Side-chain swaps in a nanobody against a Bacteroidota outer membrane protein

Our target is an outer membrane protein beta-barrel domain-containing protein from Bacteroidota, with this sequence: MYKKLLFLAFTIFFVANSYSQLNVSYHQSNLPFIGVGYDINQRLTPELRLGTDQFISDMSLEAVLTYKFIKKEDYDFYGGLGYRVNAFEGLVAPVGLNFYPFNEKKFGFHIEAAPILLDADILRGSFGIHYRFL

Our starting binder is a nanobody of 121 residues: EVQLVESGGGTVQPGGSLRLSCEVSGTVSRSATSGWDRQAPGKQRELVATINSLDITFYADSVKGRFAISRDKDKNTVYLEMNNLKPEDTAVYYCDVRNHRKGSDYRYTSWGQGTQVTVSS

Here is the predicted structure of the unmutated complex.
Amino acid sequence: MYKKLLFLAFTIFFVANSYSQLNVSYHQSNLPFIGVGYDINQRLTPELRLGTDQFISDMSLEAVLTYKFIKKEDYDFYGGLGYRVNAFEGLVAPVGLNFYPFNEKKFGFHIEAAPILLDADILRGSFGIHYRFL
Amino acid sequence: EVQLVESGGGTVQPGGSLRLSCEVSGTVSRSATSGWDRQAPGKQRELVATINSLDITFYADSVKGRFAISRDKDKNTVYLEMNNLKPEDTAVYYCDVRNHRKGSDYRYTSWGQGTQVTVSS
Repeated sequence: MYKKLLFLAFTIFFVANSYSQLNVSYHQSNLPFIGVGYDINQRLTPELRLGTDQFISDMSLEAVLTYKFIKKEDYDFYGGLGYRVNAFEGLVAPVGLNFYPFNEKKFGFHIEAAPILLDADILRGSFGIHYRFL
Repeated sequence: EVQLVESGGGTVQPGGSLRLSCEVSGTVSRSATSGWDRQAPGKQRELVATINSLDITFYADSVKGRFAISRDKDKNTVYLEMNNLKPEDTAVYYCDVRNHRKGSDYRYTSWGQGTQVTVSS
């Protein structure tokens, strides 16, 4: 038992030290999702997104790469490109805003519009919360 | 606008095998999920198996290891291979497709009329 606890504690420690560039988000939407991203040079962010509006076999996975073309202390604007598989499949082109109204600038809000092209052919609008592990 | 026709049902003895087929006609999204449900007399409809657009499959615990769902995209047909059948597998089996229209975020499910499977000695 204690060996499993030691392994778990060691894993948590390594993950915690790797989180410095991670961000997590929730997007409320007609196609809601959660996201985990990794900030490269404070501008380029690969992100994995998991659809939360469906269960098991209908869950969608989406991978996007976003770039912050305007970046300020309190907000940034980003655009990107990616692909969504499973339900509502297609090429995703997100454009959005992150806003950080508090002193720490870790917790924030976002608004995003993302056309999903090819198969789904819809516009996804979302808003929600965003947290950066600075 | 999506039509589903099930076939392959019948009566078999315990331990027997059946292969159900579901021919799908009409416009189906590339991202649609197909599946099989069943309803025994006096019981609620239950999920049996699904196969999504990535060919990832899911099974109810009661049929895992005995049933196999598959799809032939060229024939627009979904199959359910049922092996080692038991009396408790007796039910009407329904094919379903969970779909959406291009340009819409509305989802819908289309069902077939069902095919009877009876397992008795």

The site is mostly loops and rich in acids. At the outset, the nanobody's first binding loop, CDR1, meets the target's Glu89 and Asp119, CDR2 lies against target Ser57, Val85 and Asn86, and CDR3 reaches target residues including Asp58, Phe88 and Asp121. Numbering runs sequentially along each chain, without an antibody scheme. Every structure and binding outcome here is computed, and none is measured.

We begin with the binder's Ser29 to Asn. Once this swap is made, the binder is predicted to grip the target about as tightly as the starting design does. Serine's hydrogen bond to target Asp119 gives way to simple packing, while the binder's Ser31 gains a backbone hydrogen bond to the same aspartate. The two effects may cancel, and we keep serine.

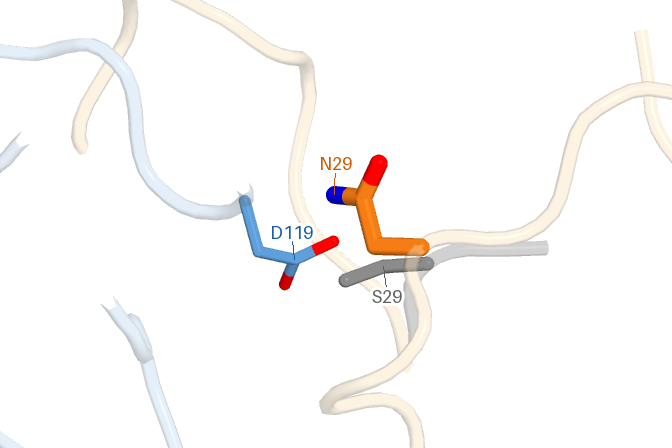
Ser29 to Asn beside target Asp119, with the old side chain gray, the new one orange and the target blue. The close-ups each come from a single predicted structure, whose polar contacts are dashed; the text counts only contacts that most of the models share.

Round two combines His100 to Ile, Lys102 to Ala and Arg107 to Ile. The model suggests that these leave affinity lower than before. The histidine rested on target Phe88, the lysine lay against target Asp121, and the arginine formed a salt bridge with target Asp53. The variant cannot be placed reliably, so we have no new contacts to inspect and cannot blame any one swap. All three are dropped.

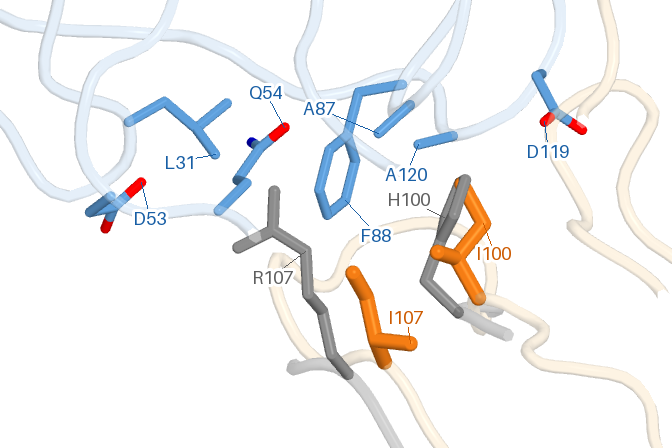
Arg107 to Ile and His100 to Ile, with target Asp53, Gln54, Phe88 and Asp119.

Next, swapping Ser53 to Glu is expected to make the nanobody a weaker binder. Serine hydrogen-bonds to target Asn86, whereas glutamate yields no dependable bound structure. A negative charge may be unwelcome so near target Glu89. Serine stays.

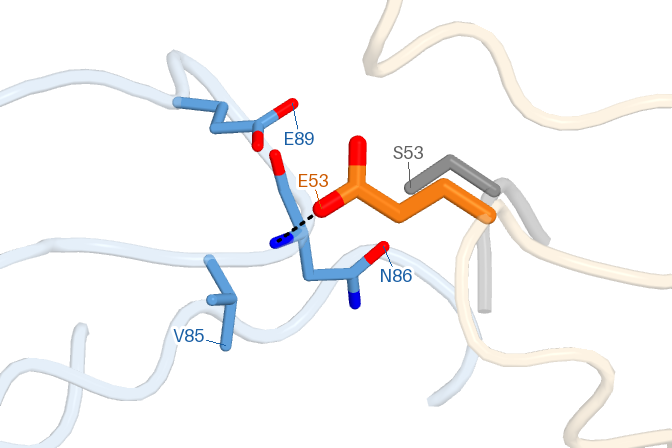
Ser53 to Glu, with target Val85, Asn86 and Glu89.

Benchmarked against the running best, the Phe58 to Leu variant ranks about equally for predicted binding. The ring only grazed target Ile56, and leucine settles against it. That is a reasonable hydrophobic pairing, but it brings no clear gain and is not kept.

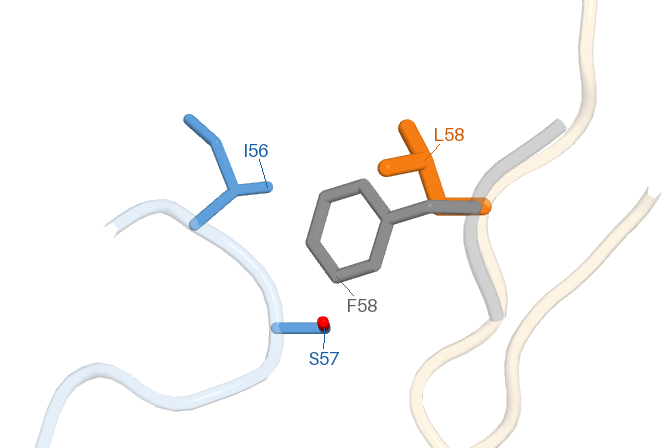
Phe58 to Leu, with target Ile56 and Ser57.

Round five takes Thr50 to Ser, and the modelled grip is about as tight as before. Both residues just brush target Ser57, so threonine's extra methyl group probably matters little here. The starting design remains the running best.

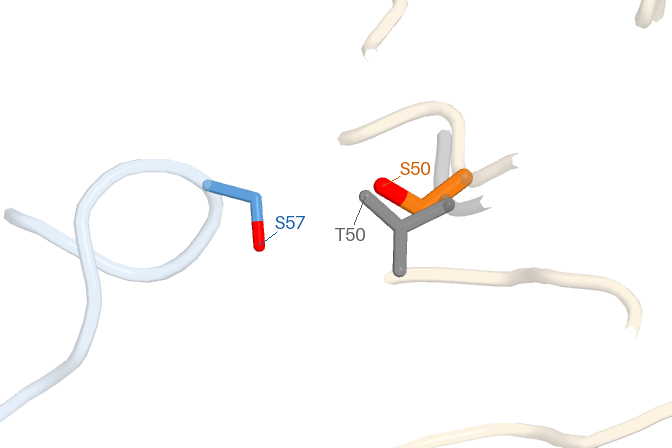
Thr50 to Ser, with target Ser57.

For Arg107 to Ser, the model suggests that affinity stays about where it was. Arginine paired with target Asp53 and leaned on target Gln54 and Phe88, but also sat near the target's positively charged Arg84. Serine retains only a faint touch on that phenylalanine, while the binder's Arg30 picks up contacts with target Tyr83 and Asp119. Those gains and the relief of repulsion may offset the lost salt bridge. We keep arginine.

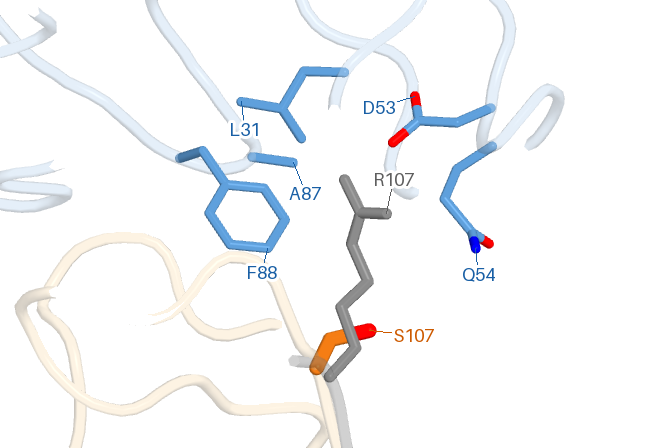
Arg107 to Ser, with target Asp53, Gln54 and Phe88.

Round seven swaps Phe58 to Ile and Asp105 to Pro, which is predicted to give a stronger binder. Isoleucine lies against target Ile56 and Ser57, where the ring made little contact. Proline trades aspartate's hydrogen bond to target Asn30 for packing against target Asn30, Leu31 and Ile122, plausibly suiting a partly greasy patch while removing an acid from an acidic site.

Among other shifts, the binder's His100 gains a hydrogen bond to the backbone of target Asp119, while its Ser29 loses the bond to that residue and its Arg107 lets go of target Asp53 and Gln54. We cannot divide the credit, and both swaps enter the running best.

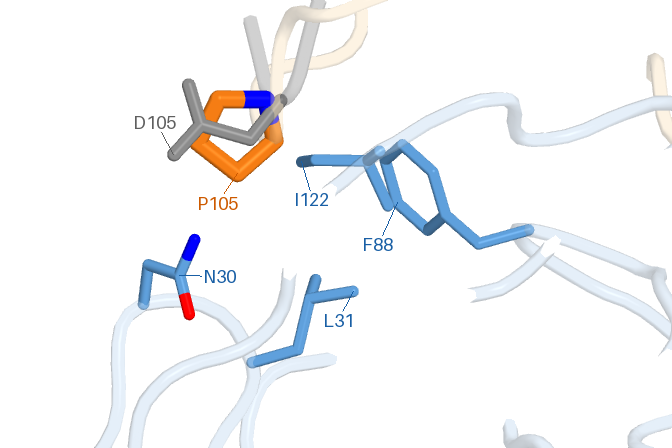
Asp105 to Pro, with target Asn30, Leu31, Phe88 and Ile122.

Set against this new running best, Ser29 to Lys ranks higher for computed binding. By now serine hardly reaches target Asp119, but lysine lies along it and hydrogen-bonds to its backbone. The binder's Asn52 and His100 also gain hydrogen bonds, to target Asn86 and the backbone of target Ala120 respectively. Length and positive charge may supply what asparagine did not, although asparagine was tried on an earlier design. Lys29 is carried forward.

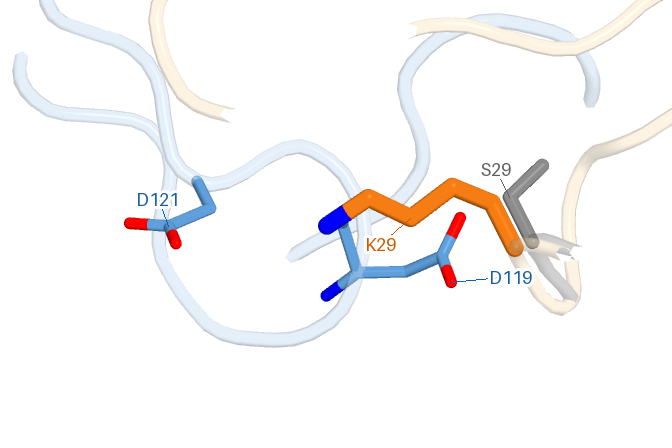
Ser29 to Lys, with target Asp119 and Asp121.

Once we change Leu54 to Met and His100 to Tyr, the binder is predicted to grip far more loosely. Methionine keeps leucine's contacts with target Val85 and Asn86. Tyrosine still meets target Phe88, but exchanges histidine's hydrogen bond to the backbone of target Ala120 for packing there and a bond to target Asp119. The binder's Ser31 leaves target Ala87, while its Lys102 gains a salt bridge to target Asp121. These mixed changes do not explain so large a drop. Neither swap is kept.

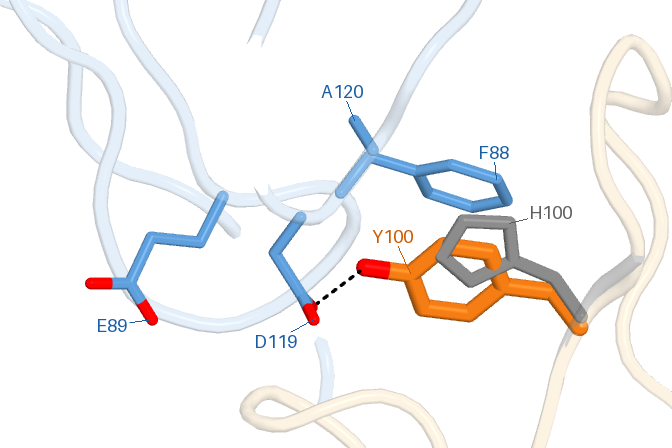
His100 to Tyr, with target Phe88, Glu89, Asp119 and Ala120.

In round ten, the model suggests that Ser53 to Asn leaves affinity higher than before. Serine at this stage only skims target Asn86. Asparagine nestles against it and hydrogen-bonds both to its backbone and to target Glu89. A neutral amide reaches farther than serine and can donate hydrogen bonds that a charged glutamate cannot, which would account for both results at this position. Asn53 joins the running best.

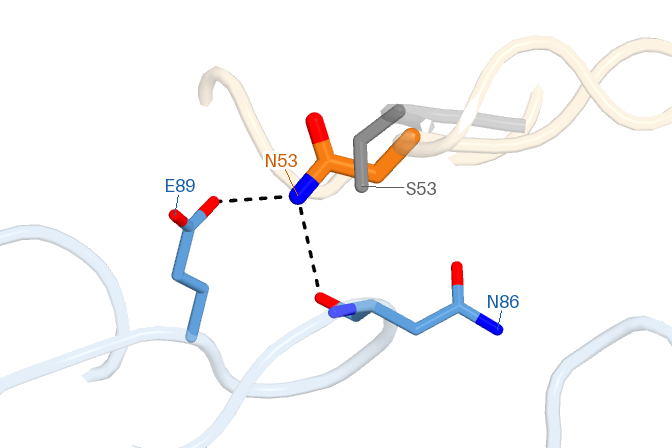
Ser53 to Asn, with target Asn86 and Glu89.

Swapping Leu54 to Tyr, Ile58 to Gln and Lys102 to Arg is expected to leave a far weaker binder. Tyrosine keeps leucine's partners and adds a hydrogen bond to target Glu89, glutamine shifts contact from target Ser57 to Ile56, and arginine adds a salt bridge to target Asp121. However, the binder's Asn53 loses the contacts it has just made. Perhaps the bulky tyrosine displaces its neighbour, but this round cannot isolate that. We discard all three.

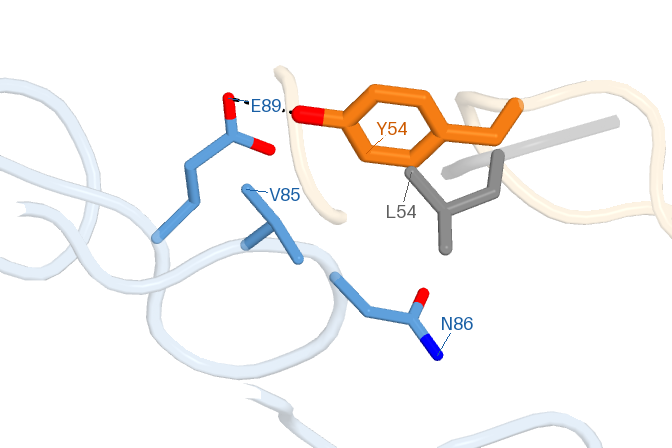
Leu54 to Tyr, with target Val85, Asn86 and Glu89.

Round twelve brings Arg30 to Lys, Ser104 to Arg and Arg107 to Lys, and the variant ranks above the running best for predicted binding. Lys30 keeps the backbone hydrogen bond to target Asp119 and restores a salt bridge to target Glu89 that arginine made in the starting design. Lys107 keeps the salt bridge that arginine now makes with target Asp58, and adds packing there. Arg104, like serine, scarcely meets target Phe88 and Ile122.

The binder's Arg98 also gains contacts with target Phe55 and Ser57, though its Thr33 and Pro105 lose some packing. Lysine's smaller charged tip may fit these acids more easily. The three swaps go forward together.

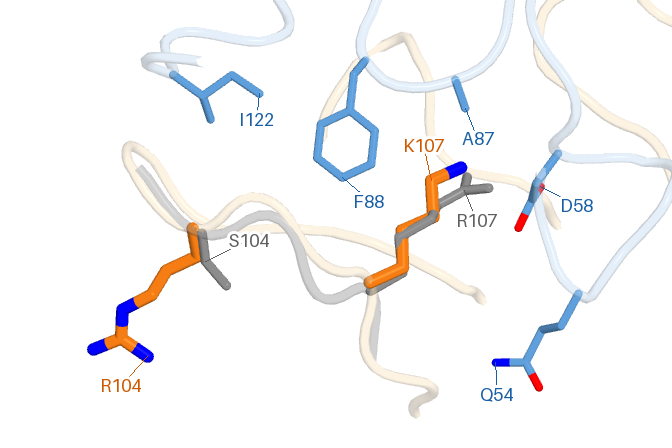
Arg107 to Lys and Ser104 to Arg, with target Asp58, Phe88 and Ile122.

With Lys30 to Leu, the modelled grip becomes far looser. Lysine linked target Glu89 and Asp119, and with leucine no trustworthy bound arrangement emerges. A hydrocarbon side chain cannot form a salt bridge, so the likely lesson is that this acidic spot needs a positive partner. Lysine stays.

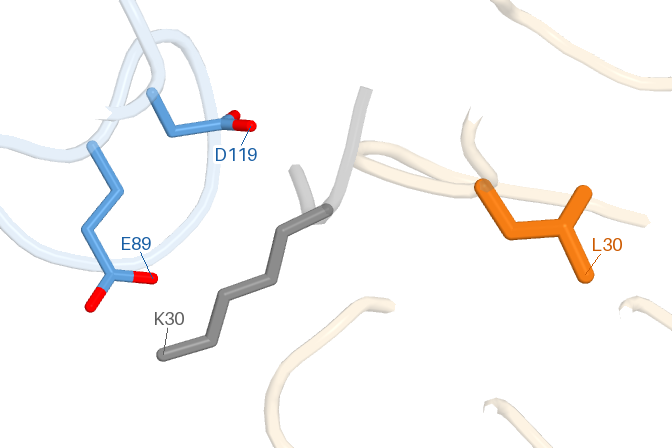
Lys30 to Leu, laid onto the earlier design's pose, with target Glu89 and Asp119.

Now take Lys30 to Arg and Lys107 to Arg. The model suggests that affinity falls. Both arginines keep the salt bridges, but position 107 loses its packing against target Asp58, and the binder's Arg98 gives up target Phe55 and Ser57. Since charge is unchanged and Arg104 is still present, lysine's shape appears to matter in at least one of these places. We retain both lysines.

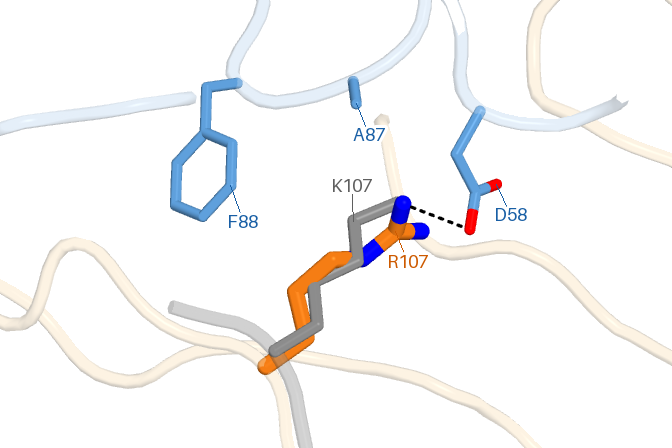
Lys107 to Arg, with target Asp58, Ala87 and Phe88.

Swapping Arg98 to Lys is predicted to make a far weaker binder. Arginine rests against target Phe55, hydrogen-bonds to target Ser57 and forms a salt bridge with target Asp58. Lysine manages only a glancing contact with that aspartate, and the binder's Asn53, His100 and Lys107 lose contacts too. Arginine's reach and broad guanidinium group probably let it serve several partners at once, and it stays.

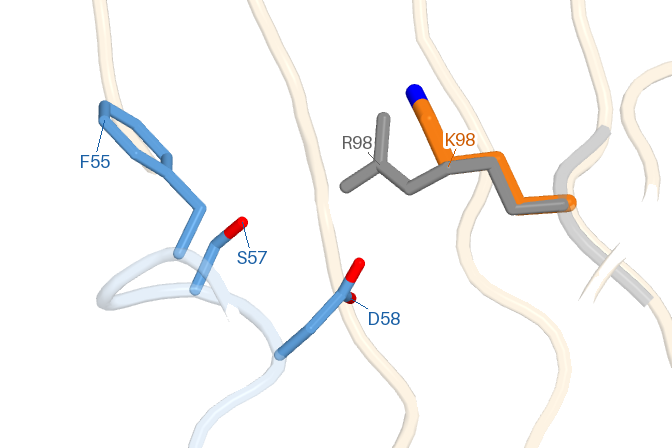
Arg98 to Lys, with target Phe55, Ser57 and Asp58.

Compared with the running best, the variant with Leu54 to Gln and Gly103 to Ala ranks far lower for computed binding. Leucine covered target Val85 and Asn86, and glycine made a backbone-to-backbone hydrogen bond with target Asp121. The variant's position on the target is uncertain. Glutamine may be too polar beside valine, or alanine's methyl may hinder the close backbone approach, but we cannot separate them. Neither is kept.

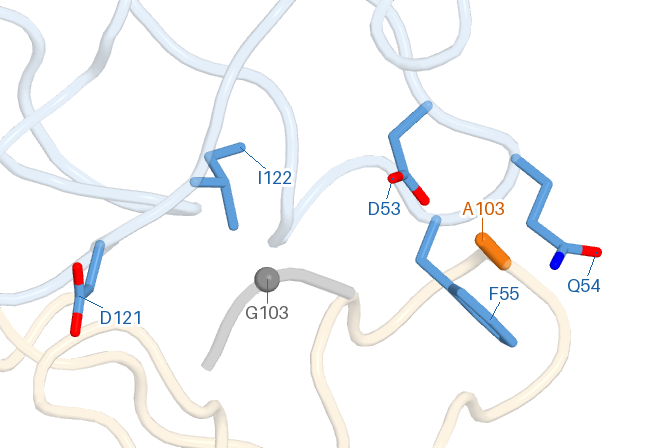
Gly103 to Ala, laid onto the earlier design's pose, with target Asp53, Gln54, Phe55, Asp121 and Ile122.

The overall best is therefore the design from round twelve, predicted to bind far better than the start. It carries Lys29, Lys30, Asn53, Ile58, Arg104, Pro105 and Lys107, and its modelled interface is a confident one. Here is its sequence: EVQLVESGGGTVQPGGSLRLSCEVSGTVKKSATSGWDRQAPGKQRELVATINNLDITIYADSVKGRFAISRDKDKNTVYLEMNNLKPEDTAVYYCDVRNHRKGRPYKYTSWGQGTQVTVSS

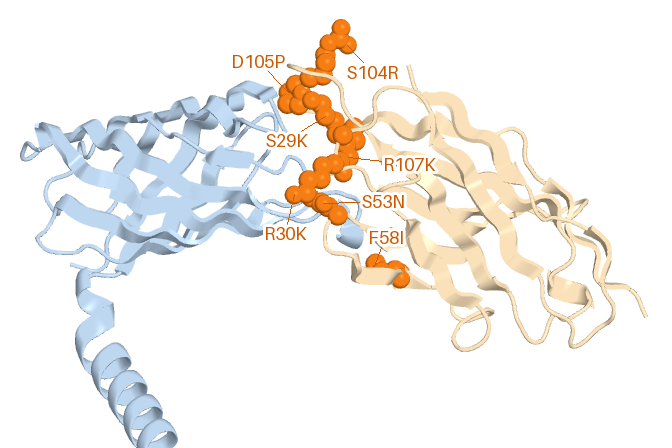
The final complex, with the target pale blue, the binder pale orange and side chains that differ from the start as orange spheres.

So what does this target want? The predictions favor positive side chains fitted to its acids: lysines at binder positions 29 and 30 facing target Asp119 and Glu89, and Arg98 and Lys107 facing target Asp58. They favor a neutral amide at binder position 53, linking target Asn86 and Glu89. Around these they favor compact nonpolar packing from the binder's Leu54, Ile58 and Pro105, with its His100 and Gly103 bonding to the target's backbone, though the support for these five comes from combined swaps.

They disfavor an acid at binder position 53, leucine at 30 and lysine at 98, and every combination that replaces Leu54 is predicted to bind far worse. On this surface, matching the charge appears to be only part of the job, because each side chain also has to fit without costing its neighbours their contacts.